Biochemist: How does a small helical protein grip a surface where greasy side chains lie beside charged groups and polar loops? Covering the greasy part is favorable, but polar groups that lose their water need new partners. The target here is a 4Fe-4S binding protein from Bacillota, or possibly one domain of it.

Target sequence: MRMDIDMLRCTGCKLCQVVCSVANFEENNPKKAGIRIVSKLFTEARYEVVVCDQCGECIDACPFDAIRLDSGVVTIDPELCTNCGVCVDACPNGALFTHPDVDHPIKCILCGECEKLCPRGILGILAASDEGEVAD

Starting minibinder sequence: NKVKKKLVKEFKKLLEKFKKLVKKKGDKKMLDLIEFLIENGGDGFDPEEIAEMFAAIIEIIEDLK

Structural biologist: Every structure and effect here is computed rather than measured, with outcomes reflecting how a model rates the predicted interface. Each variant mutates the binder and is compared with the reference, the best design so far.

Biochemist: What does aspartate in place of Glu49, in the third helix, do?

Structural biologist: Predicted affinity decreases. Glu49 only grazes the target's Lys31, yet with aspartate the model cannot place the binder confidently. The mutation keeps the charge and removes one methylene group, and so marginal a contact does not readily explain the loss.

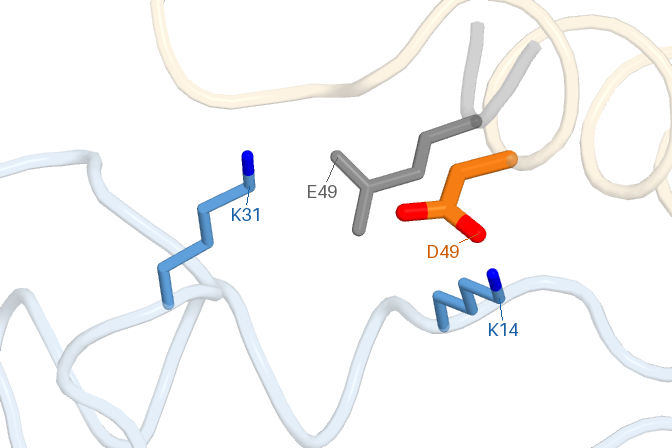
Aspartate in place of Glu49, with the old side chain gray, the new one orange, and target Lys14 and Lys31 blue. Only one of the repeated predictions is pictured each time, with dashes for its possible hydrogen bonds; only those that persist from model to model count as bonds in the text.

Biochemist: And glutamate in place of Met53, a turn further along?

Structural biologist: That is predicted to weaken binding. Met53 rests against the target's Lys14, and the variant has no reliable pose. An acid might seem a natural partner for lysine, but much of lysine is hydrocarbon, which methionine may suit better.

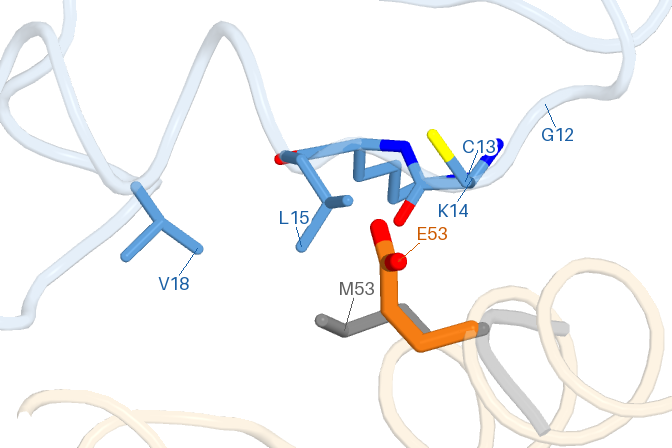
Glutamate in place of Met53, laid onto the reference pose, with target Cys13, Lys14 and Leu15.

Biochemist: What about tryptophan in place of Asp46, in the loop before that helix?

Structural biologist: The variant is predicted to bind worse. Asp46 forms a salt bridge with the target's Lys31, which a bulky, neutral indole cannot reproduce. That loss is a plausible cause, though the new pose is too uncertain to say where tryptophan goes.

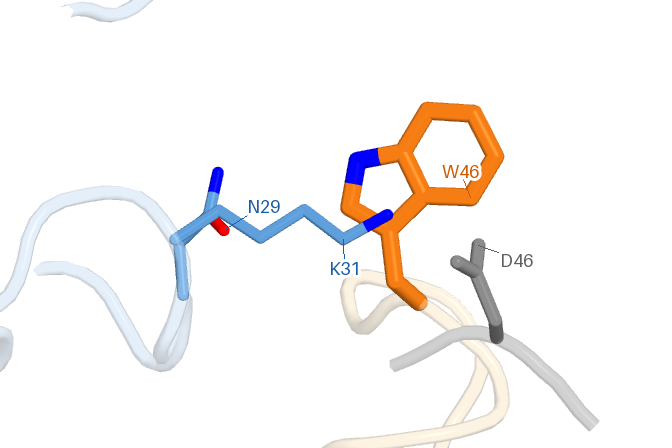
Tryptophan in place of Asp46, laid onto the reference pose, with target Asn29 and Lys31.

Biochemist: Suppose we have lysine in place of Leu37 and phenylalanine in place of Asp63?

Structural biologist: Predicted affinity decreases, and no dependable complex emerges. Leu37, in the second helix, lies against target Val18, while Asp63, in the third, pairs with target Arg120. One mutation puts charge at a nonpolar contact and the other removes it from a salt bridge, so either could be responsible.

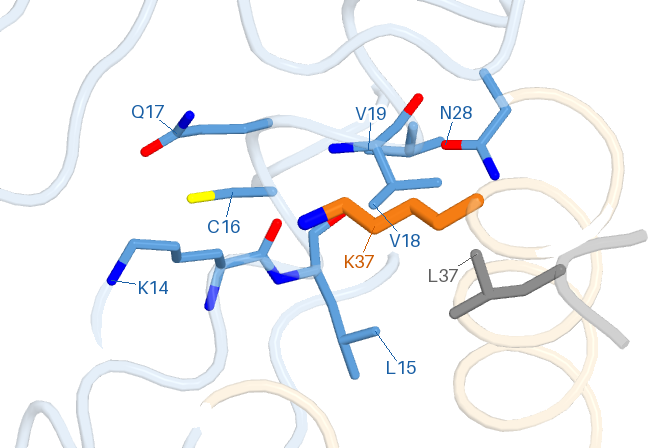
Lysine in place of Leu37, laid onto the reference pose, with target Val18 and its neighbors.

Biochemist: How does isoleucine in place of Phe18, in the first helix, fare?

Structural biologist: It is predicted to weaken binding. Phe18 just brushes the target's Leu15, and with isoleucine the binder's placement becomes uncertain. Isoleucine branches close to the backbone and might disturb the binder's own packing, but the contacts offer little explanation.

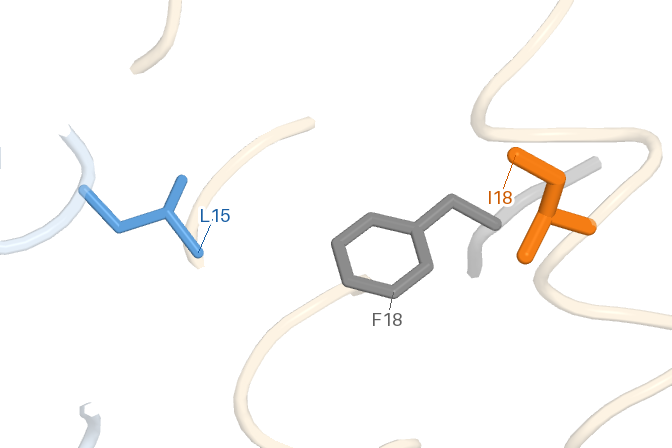
Isoleucine in place of Phe18, with target Leu15.

Biochemist: What of isoleucine in place of Met30, together with leucine in place of Glu52?

Structural biologist: This variant is predicted to bind worse and lacks a trustworthy pose, so the starting design remains the reference. Met30, in the second helix, nestles among target Leu15, Leu117 and Pro119, and Glu52, in the third, forms a salt bridge with target Lys14. Losing either methionine's flexible reach or the charge could matter.

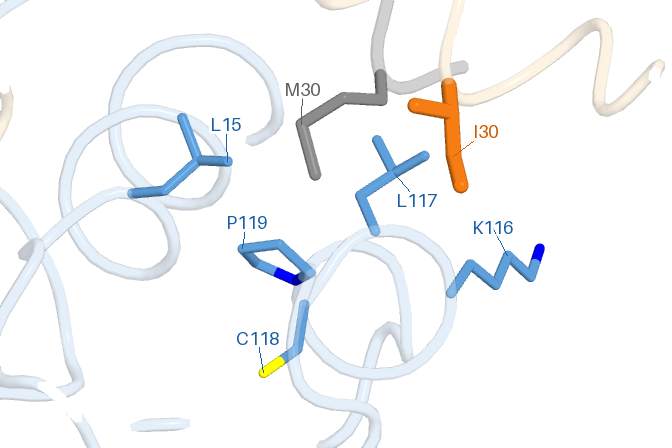
Isoleucine in place of Met30, with target Leu15, Leu117 and Pro119.

Biochemist: And aspartate in place of Gly41, with glycine in place of Ala56?

Structural biologist: Predicted affinity increases greatly, and both mutations enter the reference. Loop position 41 only skims target Asn28, before and after. In the third helix, Ala56 sits against target Thr11, Gly12 and Cys13, whereas Gly56 makes a backbone hydrogen bond to Thr11. The binder's Glu52 and Glu59 also gain packing against target Lys14 and Thr11, respectively. Glycine usually costs helix stability, but removing a methyl group may let this helix settle closer. Neither mutation appears alone, so the credit cannot be divided.

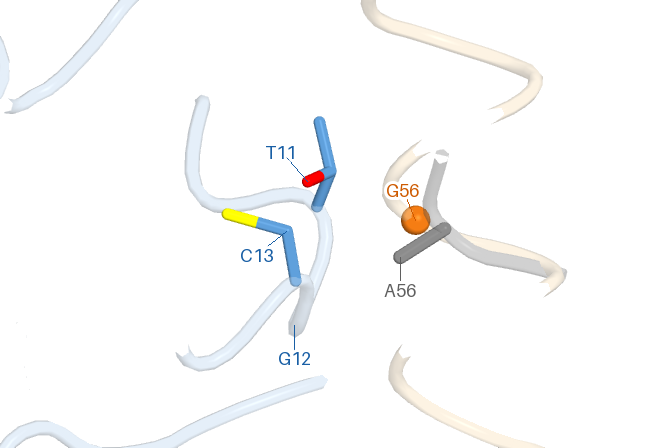
Glycine in place of Ala56, with target Thr11, Gly12 and Cys13.

Biochemist: On this background, what does aspartate in place of Glu49 do?

Structural biologist: Predicted affinity is about unchanged, and Glu49 stays. Glutamate now lies against target Lys14 and forms a salt bridge with target Lys31, while aspartate bridges to both. Trading packing for an extra ion pair may come out even. The same mutation is unfavorable in the starting design, so its effect depends on context.

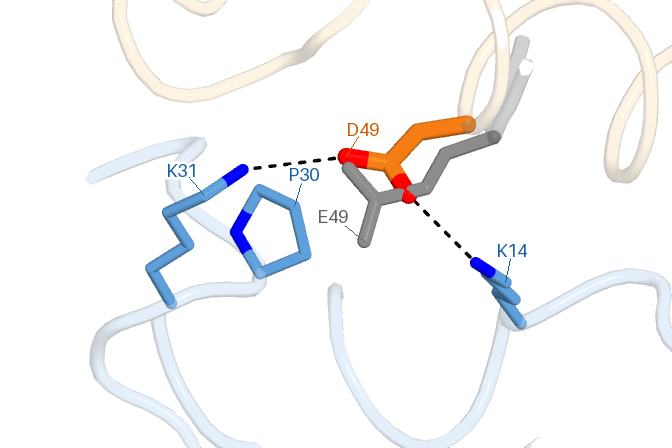
Aspartate in place of Glu49, with target Lys14, Pro30 and Lys31.

Biochemist: What about histidine in place of Gly42, in the loop?

Structural biologist: It is predicted to strengthen binding and is carried forward. Like glycine, the histidine hardly meets target Asn28, but its neighbors change. The binder's Asp41 gains a backbone hydrogen bond to Asn28, while its Asn40 trades such a bond for packing. Further away, binder Lys29 gains contact with target Leu117. The benefit may be indirect, through a reshaped loop.

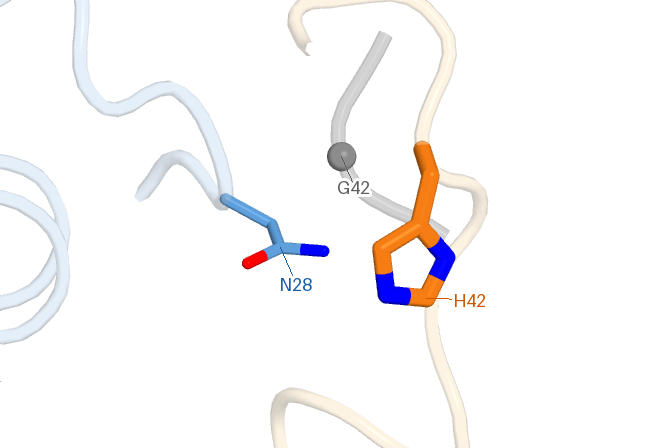
Histidine in place of Gly42, with target Asn28.

Biochemist: And tyrosine in place of Phe45, in the same loop?

Structural biologist: The variant is predicted to bind better and becomes the reference. Phe45 touches target Val18, Asn28 and Pro30. Tyrosine gives up Val18, keeps the other two and adds a hydrogen bond to Asn28, while binder Asn40 loses its packing there. A ring bearing a hydroxyl seems to suit this partly polar surface.

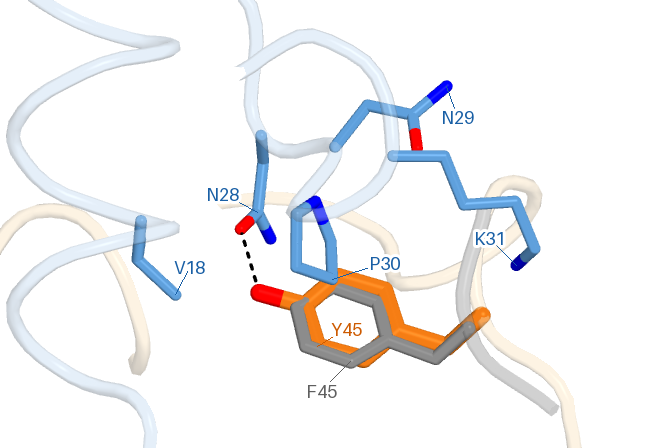
Tyrosine in place of Phe45, with target Val18, Asn28 and Pro30.

Biochemist: What happens with serine in place of Glu52 and phenylalanine in place of Ile57, both in the third helix?

Structural biologist: Predicted affinity decreases sharply. Serine loses the salt bridge to target Lys14 and scarcely reaches the surface. Phenylalanine keeps isoleucine's contact with target Leu15, but binder Phe18, Lys29 and Phe36 lose their packing against target Leu15, Lys116 and Glu27, respectively. The ring may wedge the surfaces apart, although its effect cannot be separated from the lost charge.

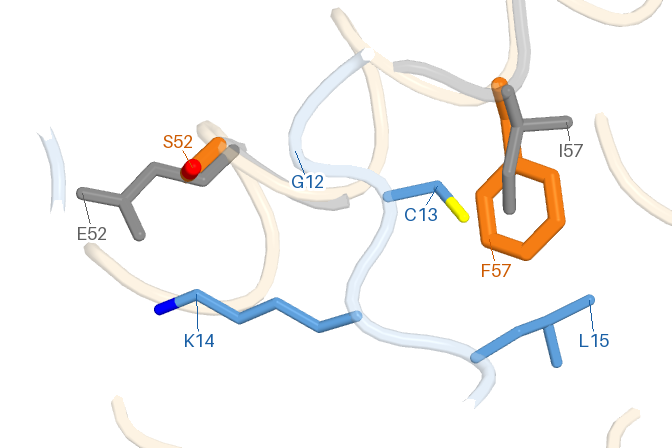
Serine in place of Glu52 and phenylalanine in place of Ile57, with target Gly12, Cys13, Lys14 and Leu15.

Biochemist: How about aspartate in place of Phe36, in the second helix?

Structural biologist: That is predicted to weaken binding. Phe36 spreads across target Val22, Glu27 and Asn28. Aspartate reaches only Asn28, and although it makes a hydrogen bond there, binder Asp41 loses its backbone bond to that residue and Tyr45 its packing against it. The new bond apparently cannot repay those losses.

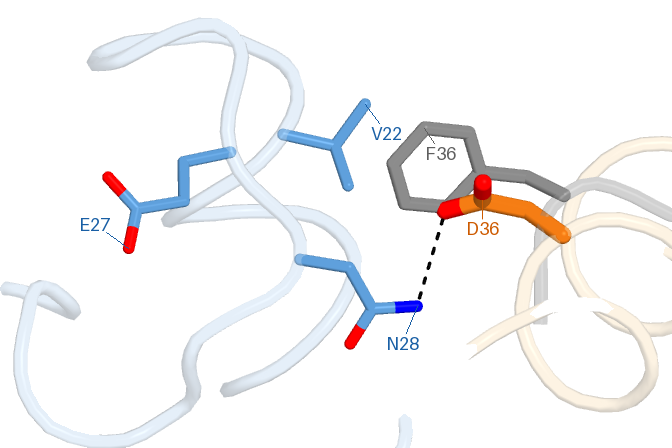
Aspartate in place of Phe36, with target Val22, Glu27 and Asn28.

Biochemist: And tyrosine in place of Ile57, on its own?

Structural biologist: The variant is predicted to bind far worse. Tyrosine meets target Cys13 instead of Leu15, and binder Phe18, Lys29 and Leu33 lose their packing against target Leu15, Lys116 and Leu117, respectively. Both variants with a ring at position 57 shed contacts elsewhere, which suggests that space here is tight.

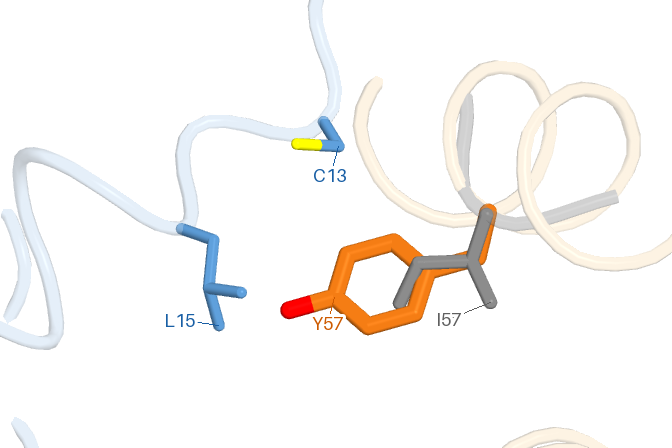
Tyrosine in place of Ile57, with target Cys13 and Leu15.

Biochemist: What about glutamine in place of Lys29 and tryptophan in place of Leu33, in the second helix?

Structural biologist: Predicted affinity decreases. Lys29 forms a salt bridge with target Glu113 and lies along target Lys116 and Leu117, whereas neutral glutamine only grazes the latter two. Leu33 fits among target Leu15, Val18, Val19 and Leu117; tryptophan loses the first two and picks up Val22. Binder Phe36 also slips off target Glu27. Lost charge, poorer fit or both could account for it.

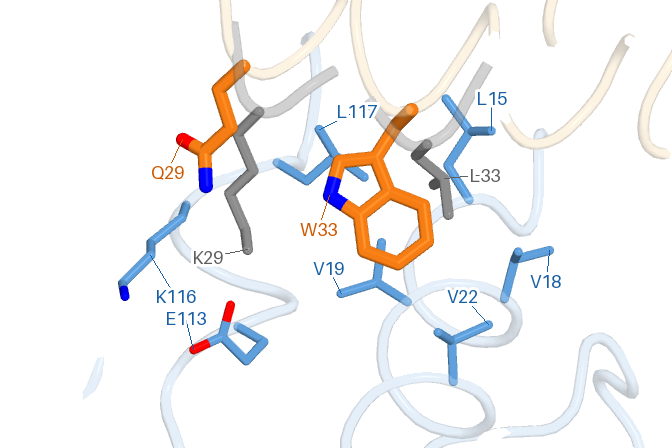
Tryptophan in place of Leu33 and glutamine in place of Lys29, with target residues including Val19, Glu113 and Leu117.

Biochemist: What does leucine in place of Phe18 do?

Structural biologist: Predicted binding stays much the same, so Phe18 is retained. The ring rests on target Leu15 in this reference, while leucine makes no lasting contact, suggesting that the interaction is dispensable. Isoleucine's poorer result here may reflect its different shape or the earlier background.

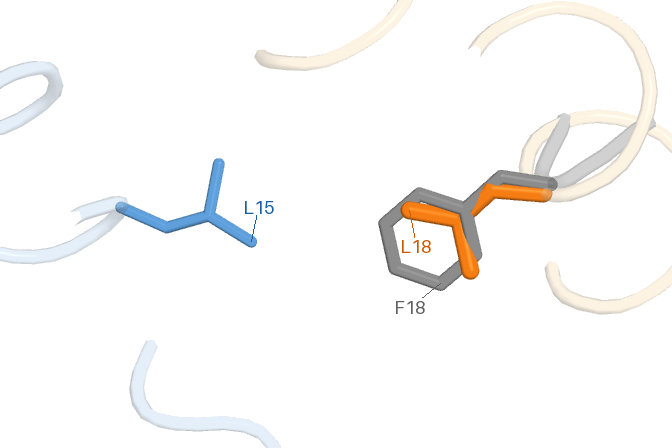
Leucine in place of Phe18, with target Leu15.

Biochemist: And alanine in place of Leu37, with aspartate in place of Glu59?

Structural biologist: Together they are predicted to weaken binding greatly, leaving no convincing pose. Leu37 covers target Val18, and Glu59, in the third helix, touches target Thr11 and pairs with target Arg46. Both replacements are shorter and may fall short of these partners, but their separate costs are unknown.

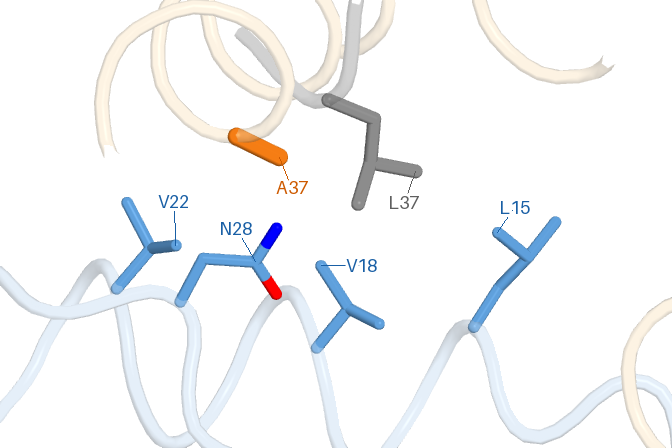
Alanine in place of Leu37, with target Leu15, Val18, Val22 and Asn28.

Biochemist: What about histidine in place of Lys2 and glutamine in place of Lys65?

Structural biologist: Predicted affinity increases, and both are kept. These positions lie at opposite ends of the binder's chain, and neither holds a steady contact with the target before or after. The mutations reduce positive charge, but the contacts do not explain the gain.

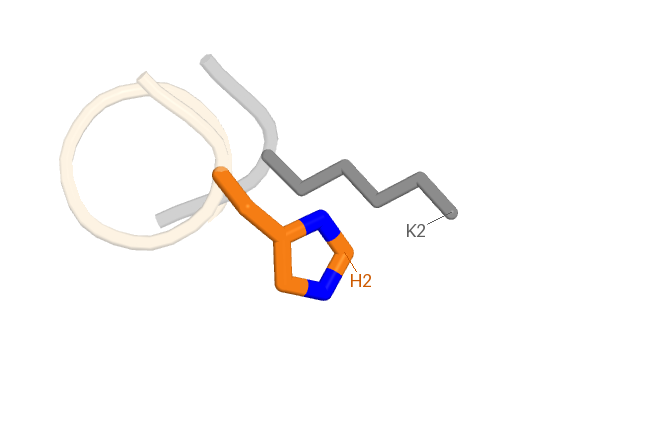
Histidine in place of Lys2, with no target residue close enough to be drawn.

Biochemist: Which design comes out best overall?

Structural biologist: That variant, which is predicted to bind far better than the start. It carries His2, Asp41, His42, Tyr45, Gly56 and Gln65.

Final sequence: NHVKKKLVKEFKKLLEKFKKLVKKKGDKKMLDLIEFLIENDHDGYDPEEIAEMFAGIIEIIEDLQ

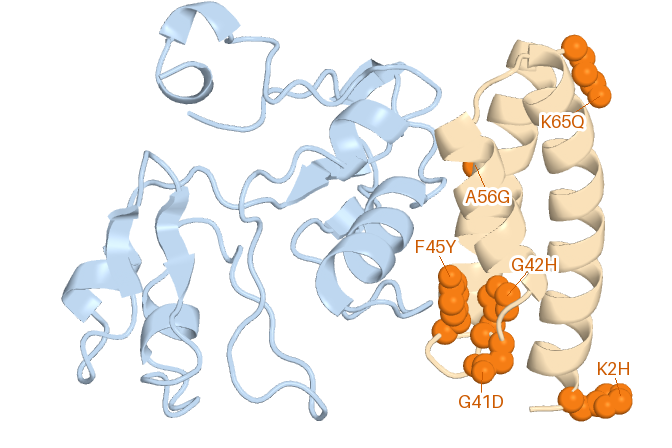
The final complex, with the target pale blue, the binder pale orange, and side chains that differ from the start as orange spheres.

Biochemist: So what does this target want from a binder?

Structural biologist: The predictions favor a nonpolar center surrounded by matched charges. Binder Met30, Leu33, Leu37 and Ile57 cover the patch around target Leu15, Val18 and Leu117, flanked by Phe36 and Met53. Around them, acids at binder positions 46 and 49 pair with target Lys31, and those at 52, 59 and 63 with target Lys14, Arg46 and Arg120, respectively. Binder Lys29 answers target Glu113.

They also favor hydrogen bonds to target Asn28, supplied in the final model by binder Tyr45, His42 and a backbone bond from Asp41. Glycine at position 56 appears to suit the target loop at Thr11, though that evidence comes paired with Asp41.

They disfavor aromatic rings at binder position 57, acids at 36 or 53, and tryptophan at 46. Variants that remove a salt-bridging charge or alter the central leucines are also predicted to bind worse, although most of that evidence comes from paired mutations.